Antibody substitutions against an Actinomycetota N-acetyltransferase

This site on an N-acetyltransferase from Actinomycetota poses a problem of mixed chemistry. Aromatic and aliphatic side chains lie among charges of both signs, beside a glycine-rich loop. An antibody has to cover nonpolar surface while compensating the polar groups it takes out of water.

Target: MSQQITDNAGQGRYEIREDGALAGFAEYRLDAGSIVFTHTEVDPAFEGKGVGSALARGALDDVRSRDLSVVPQCPFIKAWIDRHPDYQDLLA

Starting antibody: VH: QVQLVQSGAEVKKPGASVKVSCKGSGYHFTEGYIHWVRQAPGQRLEWIGEIEPRSGDTKYNQKFKGRVTLTVDISASTAYMELSSLRSEDTAVYYCARYNFSPYIFTQDIWGQGTLVTVSS VL: DVVMTQSPLSLPVTPGEPASISCRSSQSLLSSYGVTLLNWYLQKPGQSPQLLIYGASNRASGVPDRFSGSGSGTDFTLKISRVEAEDVGVYYCMQDLYPPATFGQGTKVEIK

Computed backbone of the complex, before any changes:
């Protein structure tokens, strides 16, 4: 089983794929030095497999590598950051 | 199929230690938390603690502080709970559970089958 | 610790009849991110707990629609619209907002 997390800049979303199948995404927009996460979905076929948490972690790791701060308008990304203290320094 | 499979029943004497294993399959083991919960005969469920497999970070119910150690072996997709200085009141079924962290669900959604630990002199 | 109080603790039911279980928490279970961290579990005889309801009102995957959850703040209810023989067991509410996570006493549902 292979899992890939990629930034689809053309659609403004991070995507997570399981064995090539799109399993979920985290939509965003970019505001000068910040990334605003607006909506997160996980495909029902992949529910309960930890896909949402993997997506959040992978997206936020990429954001850190880009020296951006995060505005979590998406409740899922906000809740994820609240439970992961090592990522709270990303908050705008 | 998401599963948590636990090690078999244990009989221990007071003062000993027990180590229960919990093997996960069917999901990305490093993407959630493993919670440990016990149920003494006829009693309510009682949360022991949690471990995040990726970081090894733990939180413990203060009732068990100093006696419980949670660990993981990521390569084996297995979590462990070790409880030391056992007393007769530690006789219980011990469960591991996956804490699912997905959009709009934040709860223990998959439970292991339970491991009976009996402490008797 | 947050105290979770269930009533009734024993609930004998006739098959086909409705059932209702109350759960009250000593503190509000509404998180800062808008999710109510109140869950319901069923422990069937000889089995591990299984998730029924999360977020106070959302049915877990595979849970029949005769189960429903409601409530907010500190007062919550689990309802079974028509009890079936397979619904026997002990029902627990659980909060997961304030560590340590805590469970209610359980409500034993049995066929009379």
């Amino acid at each position: 089983m292979s899992q890939q997390i990629t930034d689809n800049a053309g659609q403004g979303r991070y995507e997570i794929r399981e064995d090539g199948a799109l399993a979920g995404f985290a939509e965003y927009r970019l505001d000068a030095g910040s990334i605003v996460f607006t909506h997160t979905e996980v495909d029902p076929a992949f529910e309960g497999k930890g896909v949402g948490s993997a997506l959040a972690r992978g997206a936020l790791d990429d954001v850190r590598s880009r020296d951006l701060s995060v505005v979590p308008q998406c409740p899922f990304i906000k809740a994820w950051i609240d439970r992961h203290p090592d990522y709270q320094d990303l908050l705008a | 199929q998401v599963q948590l499979v636990q090690s078999g029943a244990e009989v221990k004497k007071p003062g000993a230690s027990v180590k229960v294993s919990c093997k996960g399959s069917g999901y990305h083991f490093t993407e959630g938390y493993i919670h440990w919960v016990r149920q003494a005969p006829g009693q309510r469920l009682e949360w022991i603690g949690e471990i995040e497999p990726r970081s090894g970070d733990t939180k413990y119910n203060q009732k068990f502080k100093g006696r419980v150690t949670l660990t993981v072996d990521i390569s084996a997709s297995t979590a462990y709970m070790e409880l030391s200085s056992l007393r007769s009141e530690d006789t219980a079924v011990y469960y591991c559970a996956r804490y699912n962290f997905s959009p709009y669900i934040f709860t223990q959604d998959i439970w292991g089958q339970g491991t009976l630990v009996t402490v008797s002199s | 610790d947050v105290v979770m109080t269930q009533s009734p603790l024993s609930l004998p039911v006739t098959p086909g009849e409705p059932a209702s279980i109350s759960c009250r928490s000593s503190q509000s279970l509404l998180s800062s991110y808008g999710v109510t961290l109140l869950n319901w579990y069923l422990q069937k005889p000889g089995q591990s707990p299984q998730l029924l309801i999360y977020g106070a009102s959302n049915r877990a995957s595979g849970v029949p629609d005769r189960f429903s959850g409601s409530g907010s703040g500190t007062d919550f209810t689990l309802k079974i619209s028509r009890v079936e023989a397979e619904d026997v067991g002990v029902y627990y509410c659980m909060q997961d907002l304030y560590p340590p996570a805590t469970f209610g006493q359980g409500t034993k549902v049995e066929i009379k």

All structures and outcomes here come from computation, not from measurement. Numbering is sequential along each chain. Antibody residues are marked VH or VL, and unmarked residues belong to the target. Each candidate is made from, and compared with, the incumbent, the best design so far.

1. Problem: What does VH P103E do in CDR-H3? Solution: It is predicted to weaken binding. The proline rests against target T40, V42 and F76, whereas the glutamate cannot be placed reliably. A charge probably suits this largely nonpolar patch poorly.

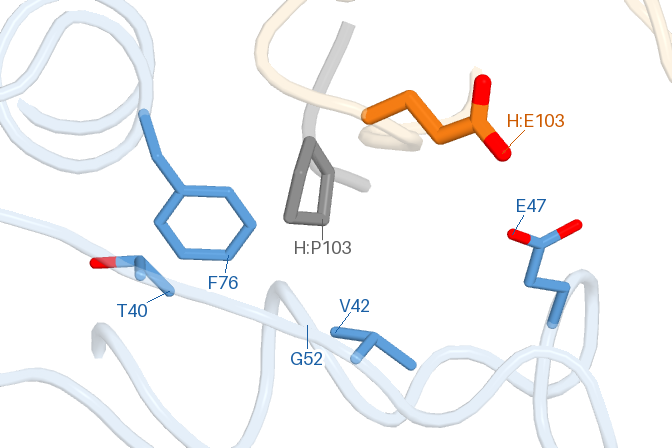
VH P103E near T40, V42 and F76, with the old side chain gray, the new one orange and target residues blue. Each close-up shows one of several predicted models, with close polar atoms joined by dashes; the text follows the consensus of the predictions, so the two can differ.

2. Problem: How do VH H28T, R54E and R98T fare together? Solution: The calculation disfavors them. Replacing VH R54 removes a positive charge near target R57, but VH H28 hydrogen-bonds to Q3 and E18, and VH R98 to the G48 backbone. The new arrangement is uncertain; losing those bonds may outweigh any relief from repulsion.

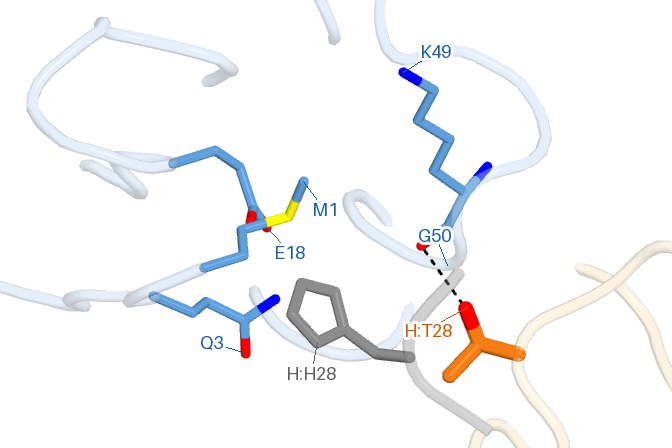
VH H28T beside target M1, Q3 and E18.

3. Problem: What follows from VH H28N, VH P103I and VL Y33I? Solution: Binding is predicted to weaken. The substitutions replace the hydrogen-bonding histidine, the proline on V42 and F76, and a tyrosine covering K78 and A79. No dependable structure results, but nonpolar character alone may not replace the fit of those rings.

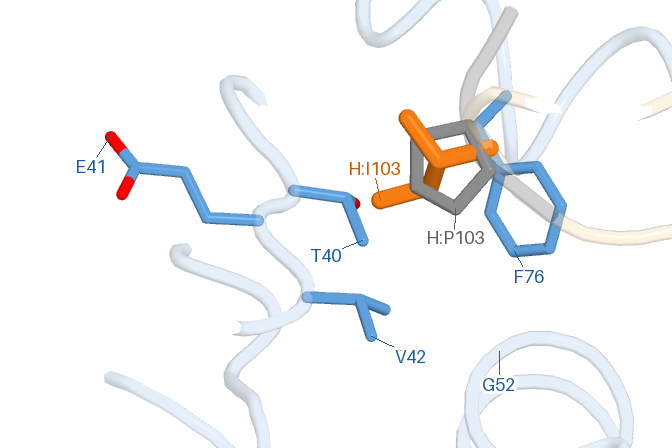
VH P103I with target T40, V42 and F76.

4. Problem: What about tyrosines, through VH F101Y, VL V35Y and VL A101Y? Solution: This candidate is favored by the calculation and becomes the incumbent. VL Y35 reaches target P75, where valine had no lasting contact, and VL Y101 grazes R83. VH Y101 keeps W80 and R83 and adds H84, but leaves F76, A79 and the S53 backbone. Elsewhere, VH E31 gains a salt bridge to R57, while VH E50 loses its bridge to R83 and hydrogen bonds to H84 disappear. Broader coverage may help, though no substitution can be credited alone.

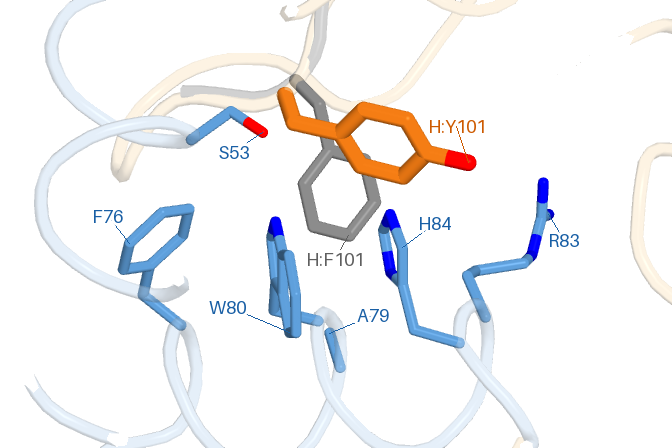
VH F101Y among target F76, W80, R83 and H84.

5. Problem: How does the design respond to VH H28N, VH E31Y and VL Y35V? Solution: The calculation strongly disfavors this set. In the incumbent, VH E31 bonds to S53 and pairs with R57, VH H28 bonds to Q3 and E18, and VL Y35 covers P75. The candidate's geometry is unresolved, but a neutral tyrosine cannot keep that salt bridge.

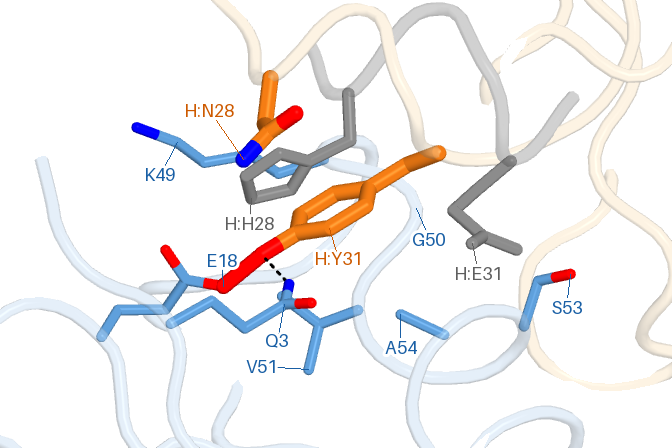
VH E31Y and H28N near target Q3, E18, K49 and S53.

6. Problem: What comes of VH Y101F, S102G and Y104S, all in CDR-H3? Solution: They are predicted to strengthen binding and are carried forward. The restored phenylalanine regains target F76 and A79. VH S104 gives up the tyrosine's contact with V42 and takes over hydrogen bonding to E47 from VH position 102, where glycine now brushes F76. The smaller residues may let the loop settle better, although their effects are not separated from the phenylalanine's.

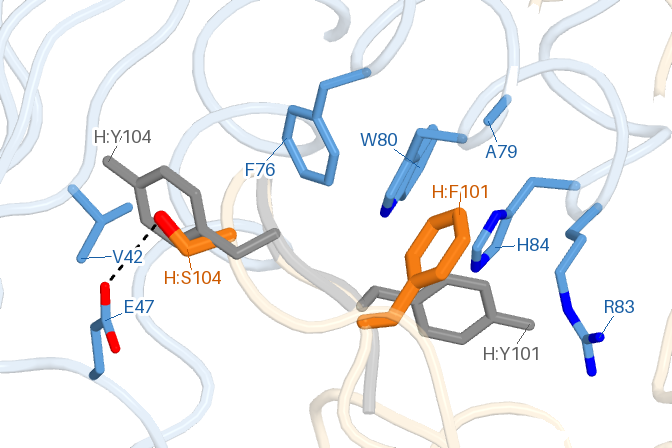
VH Y101F and Y104S with target V42, E47, F76 and W80.

7. Problem: What is the effect of VL S32R in CDR-L1? Solution: Predicted binding weakens sharply. The serine only skims target K78 and D82, and the arginine variant finds no convincing placement. Its bulk, or repulsion from K78, may outweigh any attraction to D82.

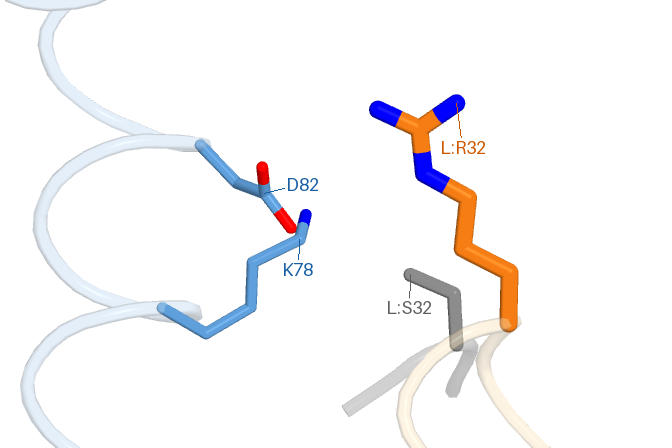
VL S32R laid onto the earlier design's pose, beside target K78 and D82.

8. Problem: Where do VH H28N, N100D and S104I lead? Solution: They are strongly disfavored by the calculation. Isoleucine cannot supply the serine's hydroxyl to target E47, aspartate adds charge where asparagine brushed G48, and the histidine's bonds are put at risk. Without a trustworthy structure, these remain possible causes.

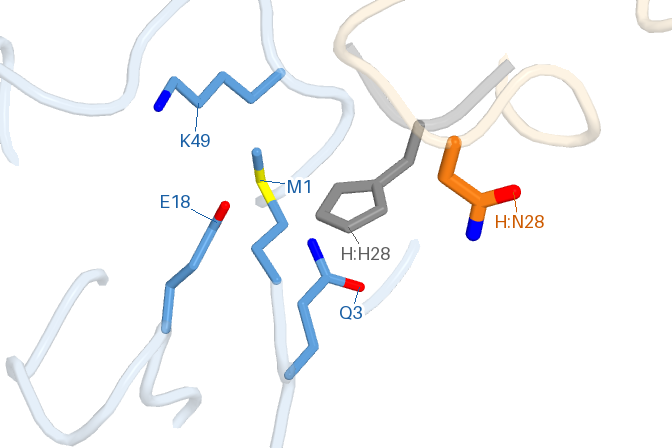
VH H28N near target M1, Q3, E18 and K49.

9. Problem: How do VH Y33W, E50D and R98K compare with the incumbent? Solution: Much weaker binding is predicted. VH Y33 and VH R98 bond to the backbones of R83 and G48 respectively, and VH E50 pairs with R83 in this incumbent. The new contacts are unknown, but each substitution keeps its chemical class, suggesting that reach and shape matter.

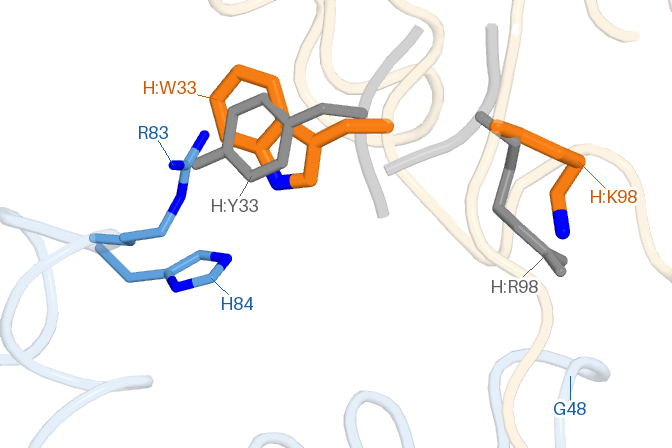
VH Y33W and R98K overlaid on the earlier pose, with target G48, R83 and H84.

10. Problem: What happens with VH E52Q, N100Y and P103F? Solution: The calculation disfavors them heavily. Glutamine lacks the charge that pairs VH E52 with target R57, while large rings replace smaller residues beside G48 and V42. Crowding is plausible, though the complex is too uncertain to show it.

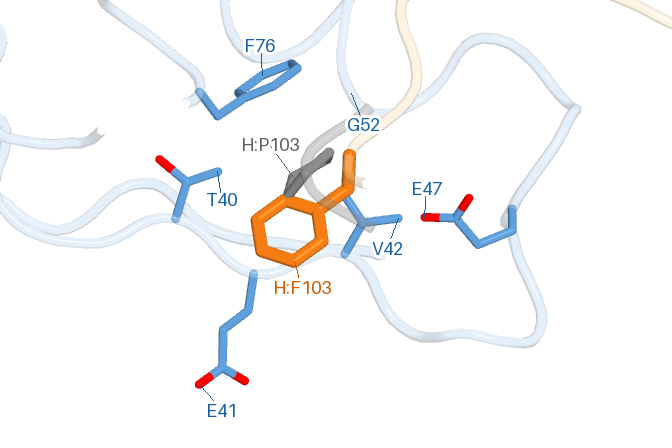
VH P103F beside target T40, V42 and F76.

11. Problem: What do VH Y33A, I34L and F101V bring? Solution: They are predicted to weaken binding greatly, with no clear binding geometry. Alanine cannot make the tyrosine's bond to the R83 backbone, and valine is probably too small to span F76, A79, W80 and R83 as phenylalanine does. VH I34 has no persistent target contact to lose.

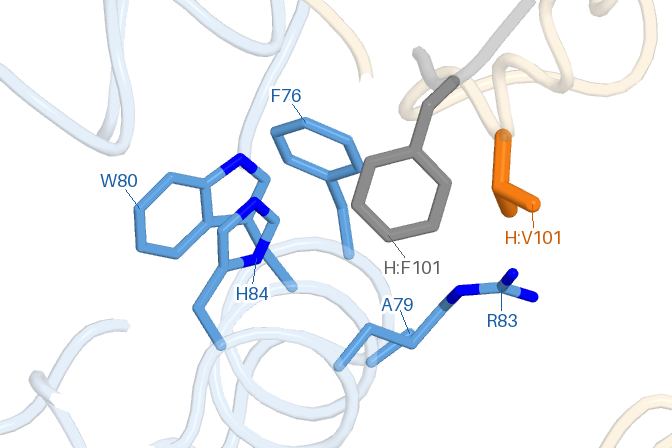
VH F101V among target F76, A79, W80 and R83.

12. Problem: How does a candidate with VH Y27Q, G102M and F106Y rank? Solution: It is strongly disfavored by the calculation. The original residues meet target K49, F76 (lightly) and A79 respectively, and their replacements cannot be located with confidence. Methionine may need room that the loop lacks, but the other substitutions could equally be responsible.

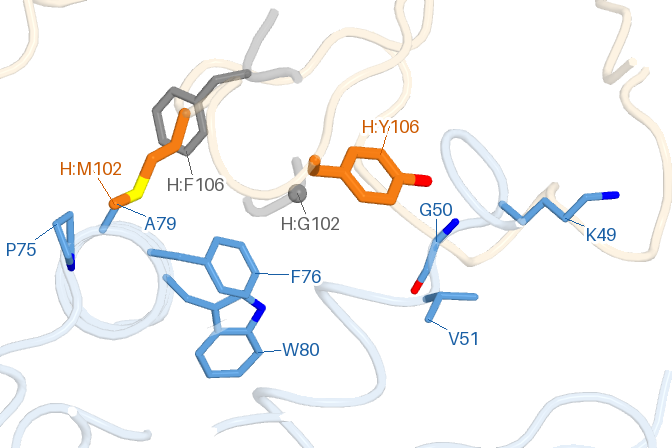
VH F106Y and G102M laid onto the earlier pose, near target F76, A79 and W80.

13. Problem: And VH G26Y, Y99W and P103V? Solution: Predicted binding falls steeply. VH G26 lies at the edge of target M1 and K49, VH Y99 against R83, and VH P103 on the V42 patch. No reliable complex emerges; added bulk or loss of proline's backbone constraint could explain the result.

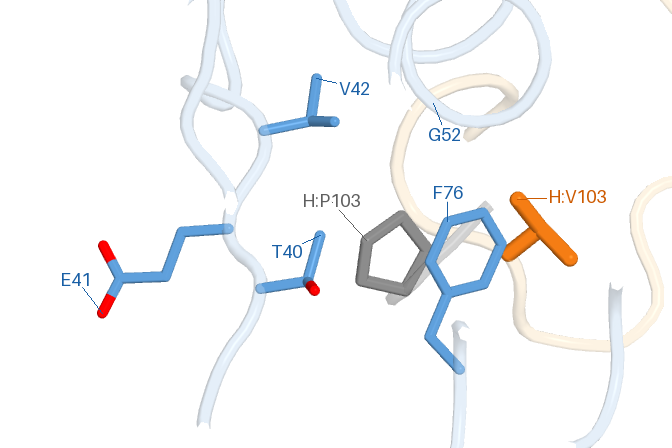
VH P103V superimposed on the earlier pose, with target T40, V42 and F76.

14. Problem: What results from VH H28G, VH S104A and VL Y33D? Solution: The set is predicted to weaken binding. Glycine keeps the backbone bond to target K49 but loses Q3 and E18, and alanine loses the hydrogen bond to E47. VL D33 gains a salt bridge to K78 yet sits near the like charge of D82. The new pair apparently does not repay these costs.

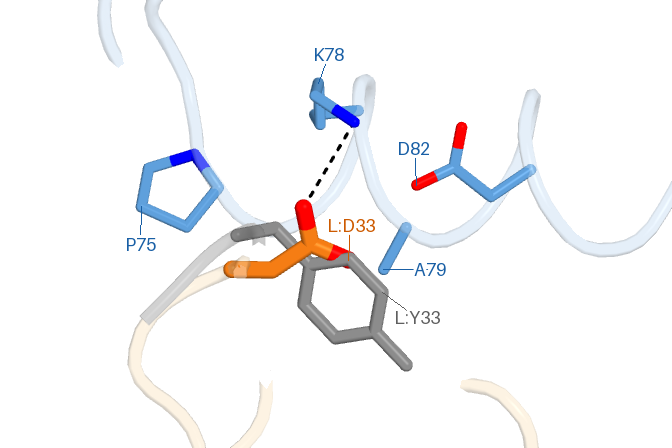
VL Y33D beside target K78, A79 and D82.

15. Problem: What changes with VH H28N, E52R and F101P? Solution: The calculation strongly disfavors the combination. Besides replacing the histidine, it puts a positive charge where glutamate paired with target R57 and removes the aromatic ring against F76 and W80. Repulsion and lost packing are likely, though the modelled placement is doubtful.

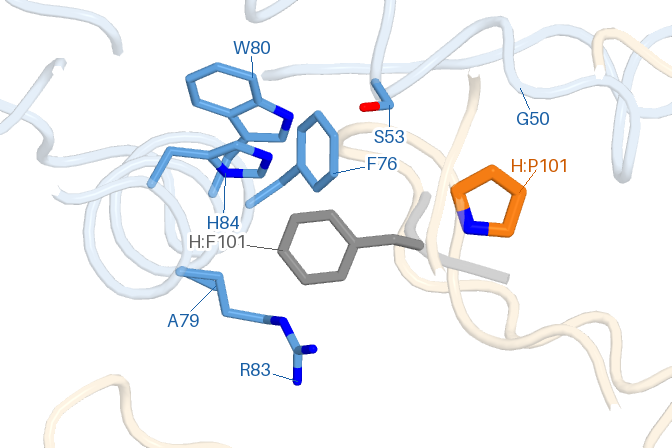
VH F101P overlaid on the earlier pose, among target F76, W80 and R83.

16. Problem: How do VH Y27W, VL S32Q and VL Y33N perform? Solution: They are predicted to weaken binding substantially. Tryptophan still lies against target K49, glutamine still skims K78 and D82, and asparagine keeps K78 and A79 while adding a hydrogen bond to D82. VH K59 now approaches the like-charged R83, but the contacts do not readily explain so large a loss.

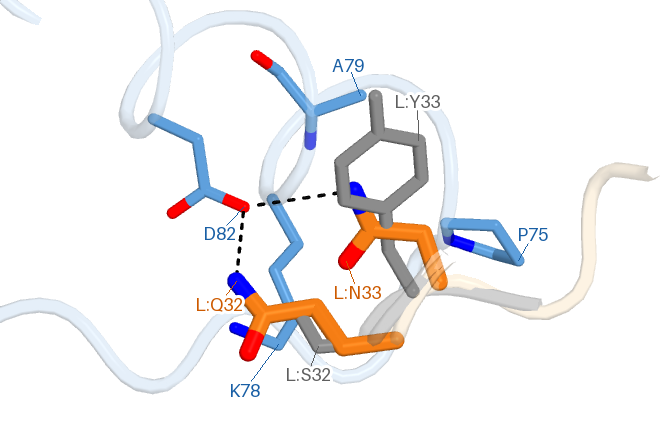
VL Y33N and S32Q with target K78, A79 and D82.

17. Problem: What of VH H28N, VH F101V and VL Y35V? Solution: Binding is expected to be far weaker. Asparagine retains only the backbone bond to target K49. VH V101 gains a backbone bond to S53 but keeps just W80 of the phenylalanine's packing partners, and VL V35 no longer reaches P75. Backbone bonds seem unable to make up for the missing side-chain contacts.

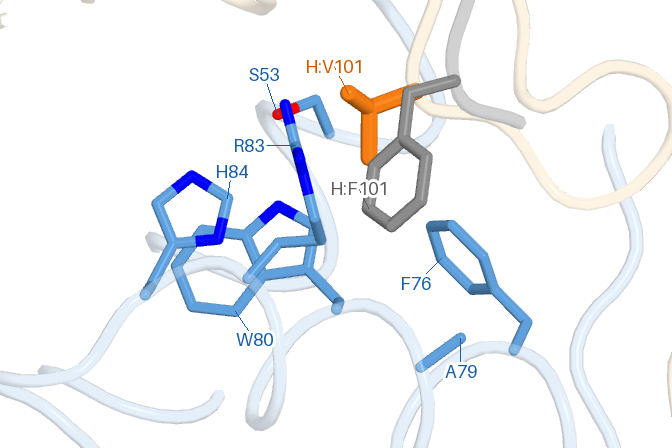
VH F101V near target S53, F76, W80 and R83.

18. Problem: What does VH Q108L do in CDR-H3? Solution: It is predicted to strengthen binding greatly and joins the incumbent. Neither side chain contacts the target steadily. Elsewhere, VH E31 and VH F101 gain backbone hydrogen bonds to S53, and VH H28 shifts its packing from E18 to G50, while VH E52 loses its bond to H84 and VH R98 its packing against G48. The effect is presumably indirect, perhaps through the seating of the loop.

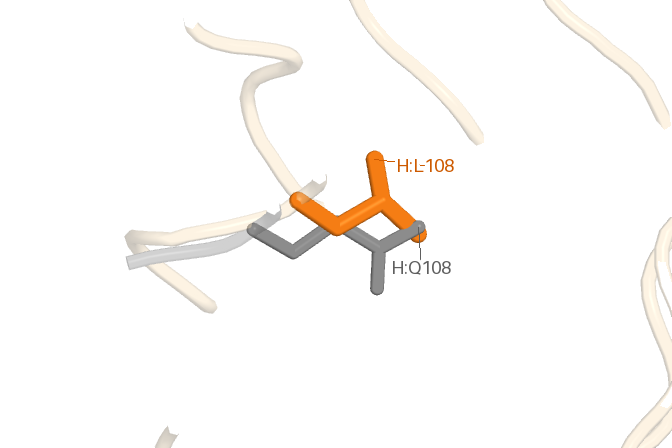
VH Q108L, with no target residue close enough to be drawn.

This last candidate is the best overall, with a confidently modelled interface and much stronger predicted binding than the start. It carries VH S102G, Y104S and Q108L, plus VL V35Y and A101Y.

Final antibody: VH: QVQLVQSGAEVKKPGASVKVSCKGSGYHFTEGYIHWVRQAPGQRLEWIGEIEPRSGDTKYNQKFKGRVTLTVDISASTAYMELSSLRSEDTAVYYCARYNFGPSIFTLDIWGQGTLVTVSS VL: DVVMTQSPLSLPVTPGEPASISCRSSQSLLSSYGYTLLNWYLQKPGQSPQLLIYGASNRASGVPDRFSGSGSGTDFTLKISRVEAEDVGVYYCMQDLYPPYTFGQGTKVEIK

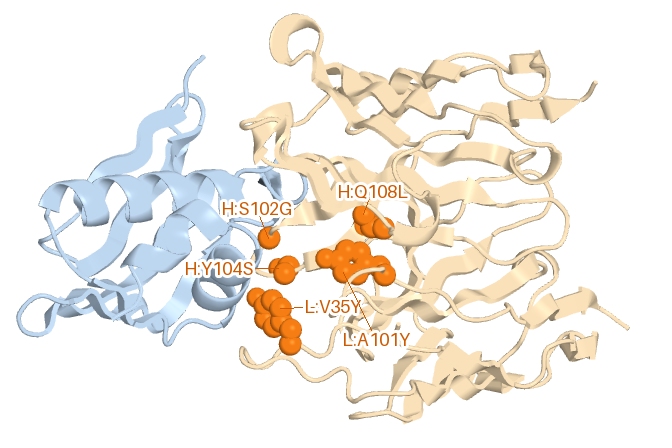
The final complex, with the target pale blue, the antibody pale orange and side chains that differ from the start as orange spheres.

What does this target want from a binder? The predictions favor aromatic cover for the target helix from P75 to R83, supplied by VH F101, VH F106, VL Y33 and VL Y35, with VH P103 on the patch formed by T40, V42 and F76. Around that core they favor matched polar partners: VH H28 for Q3 and E18, VH E31 for S53 and R57, VH S104 for E47, VH R98 for the G48 backbone, and VH Y33 and VH Y99 for R83. Leucine is favored over glutamine at VH 108, away from direct contact.

The clearest things to avoid are glutamate at VH 103 and arginine at VL 32, each disfavored alone. Evidence from combined substitutions is less specific, but the predictions also favor keeping histidine at VH 28, an aromatic ring at VH 101 and proline at VH 103.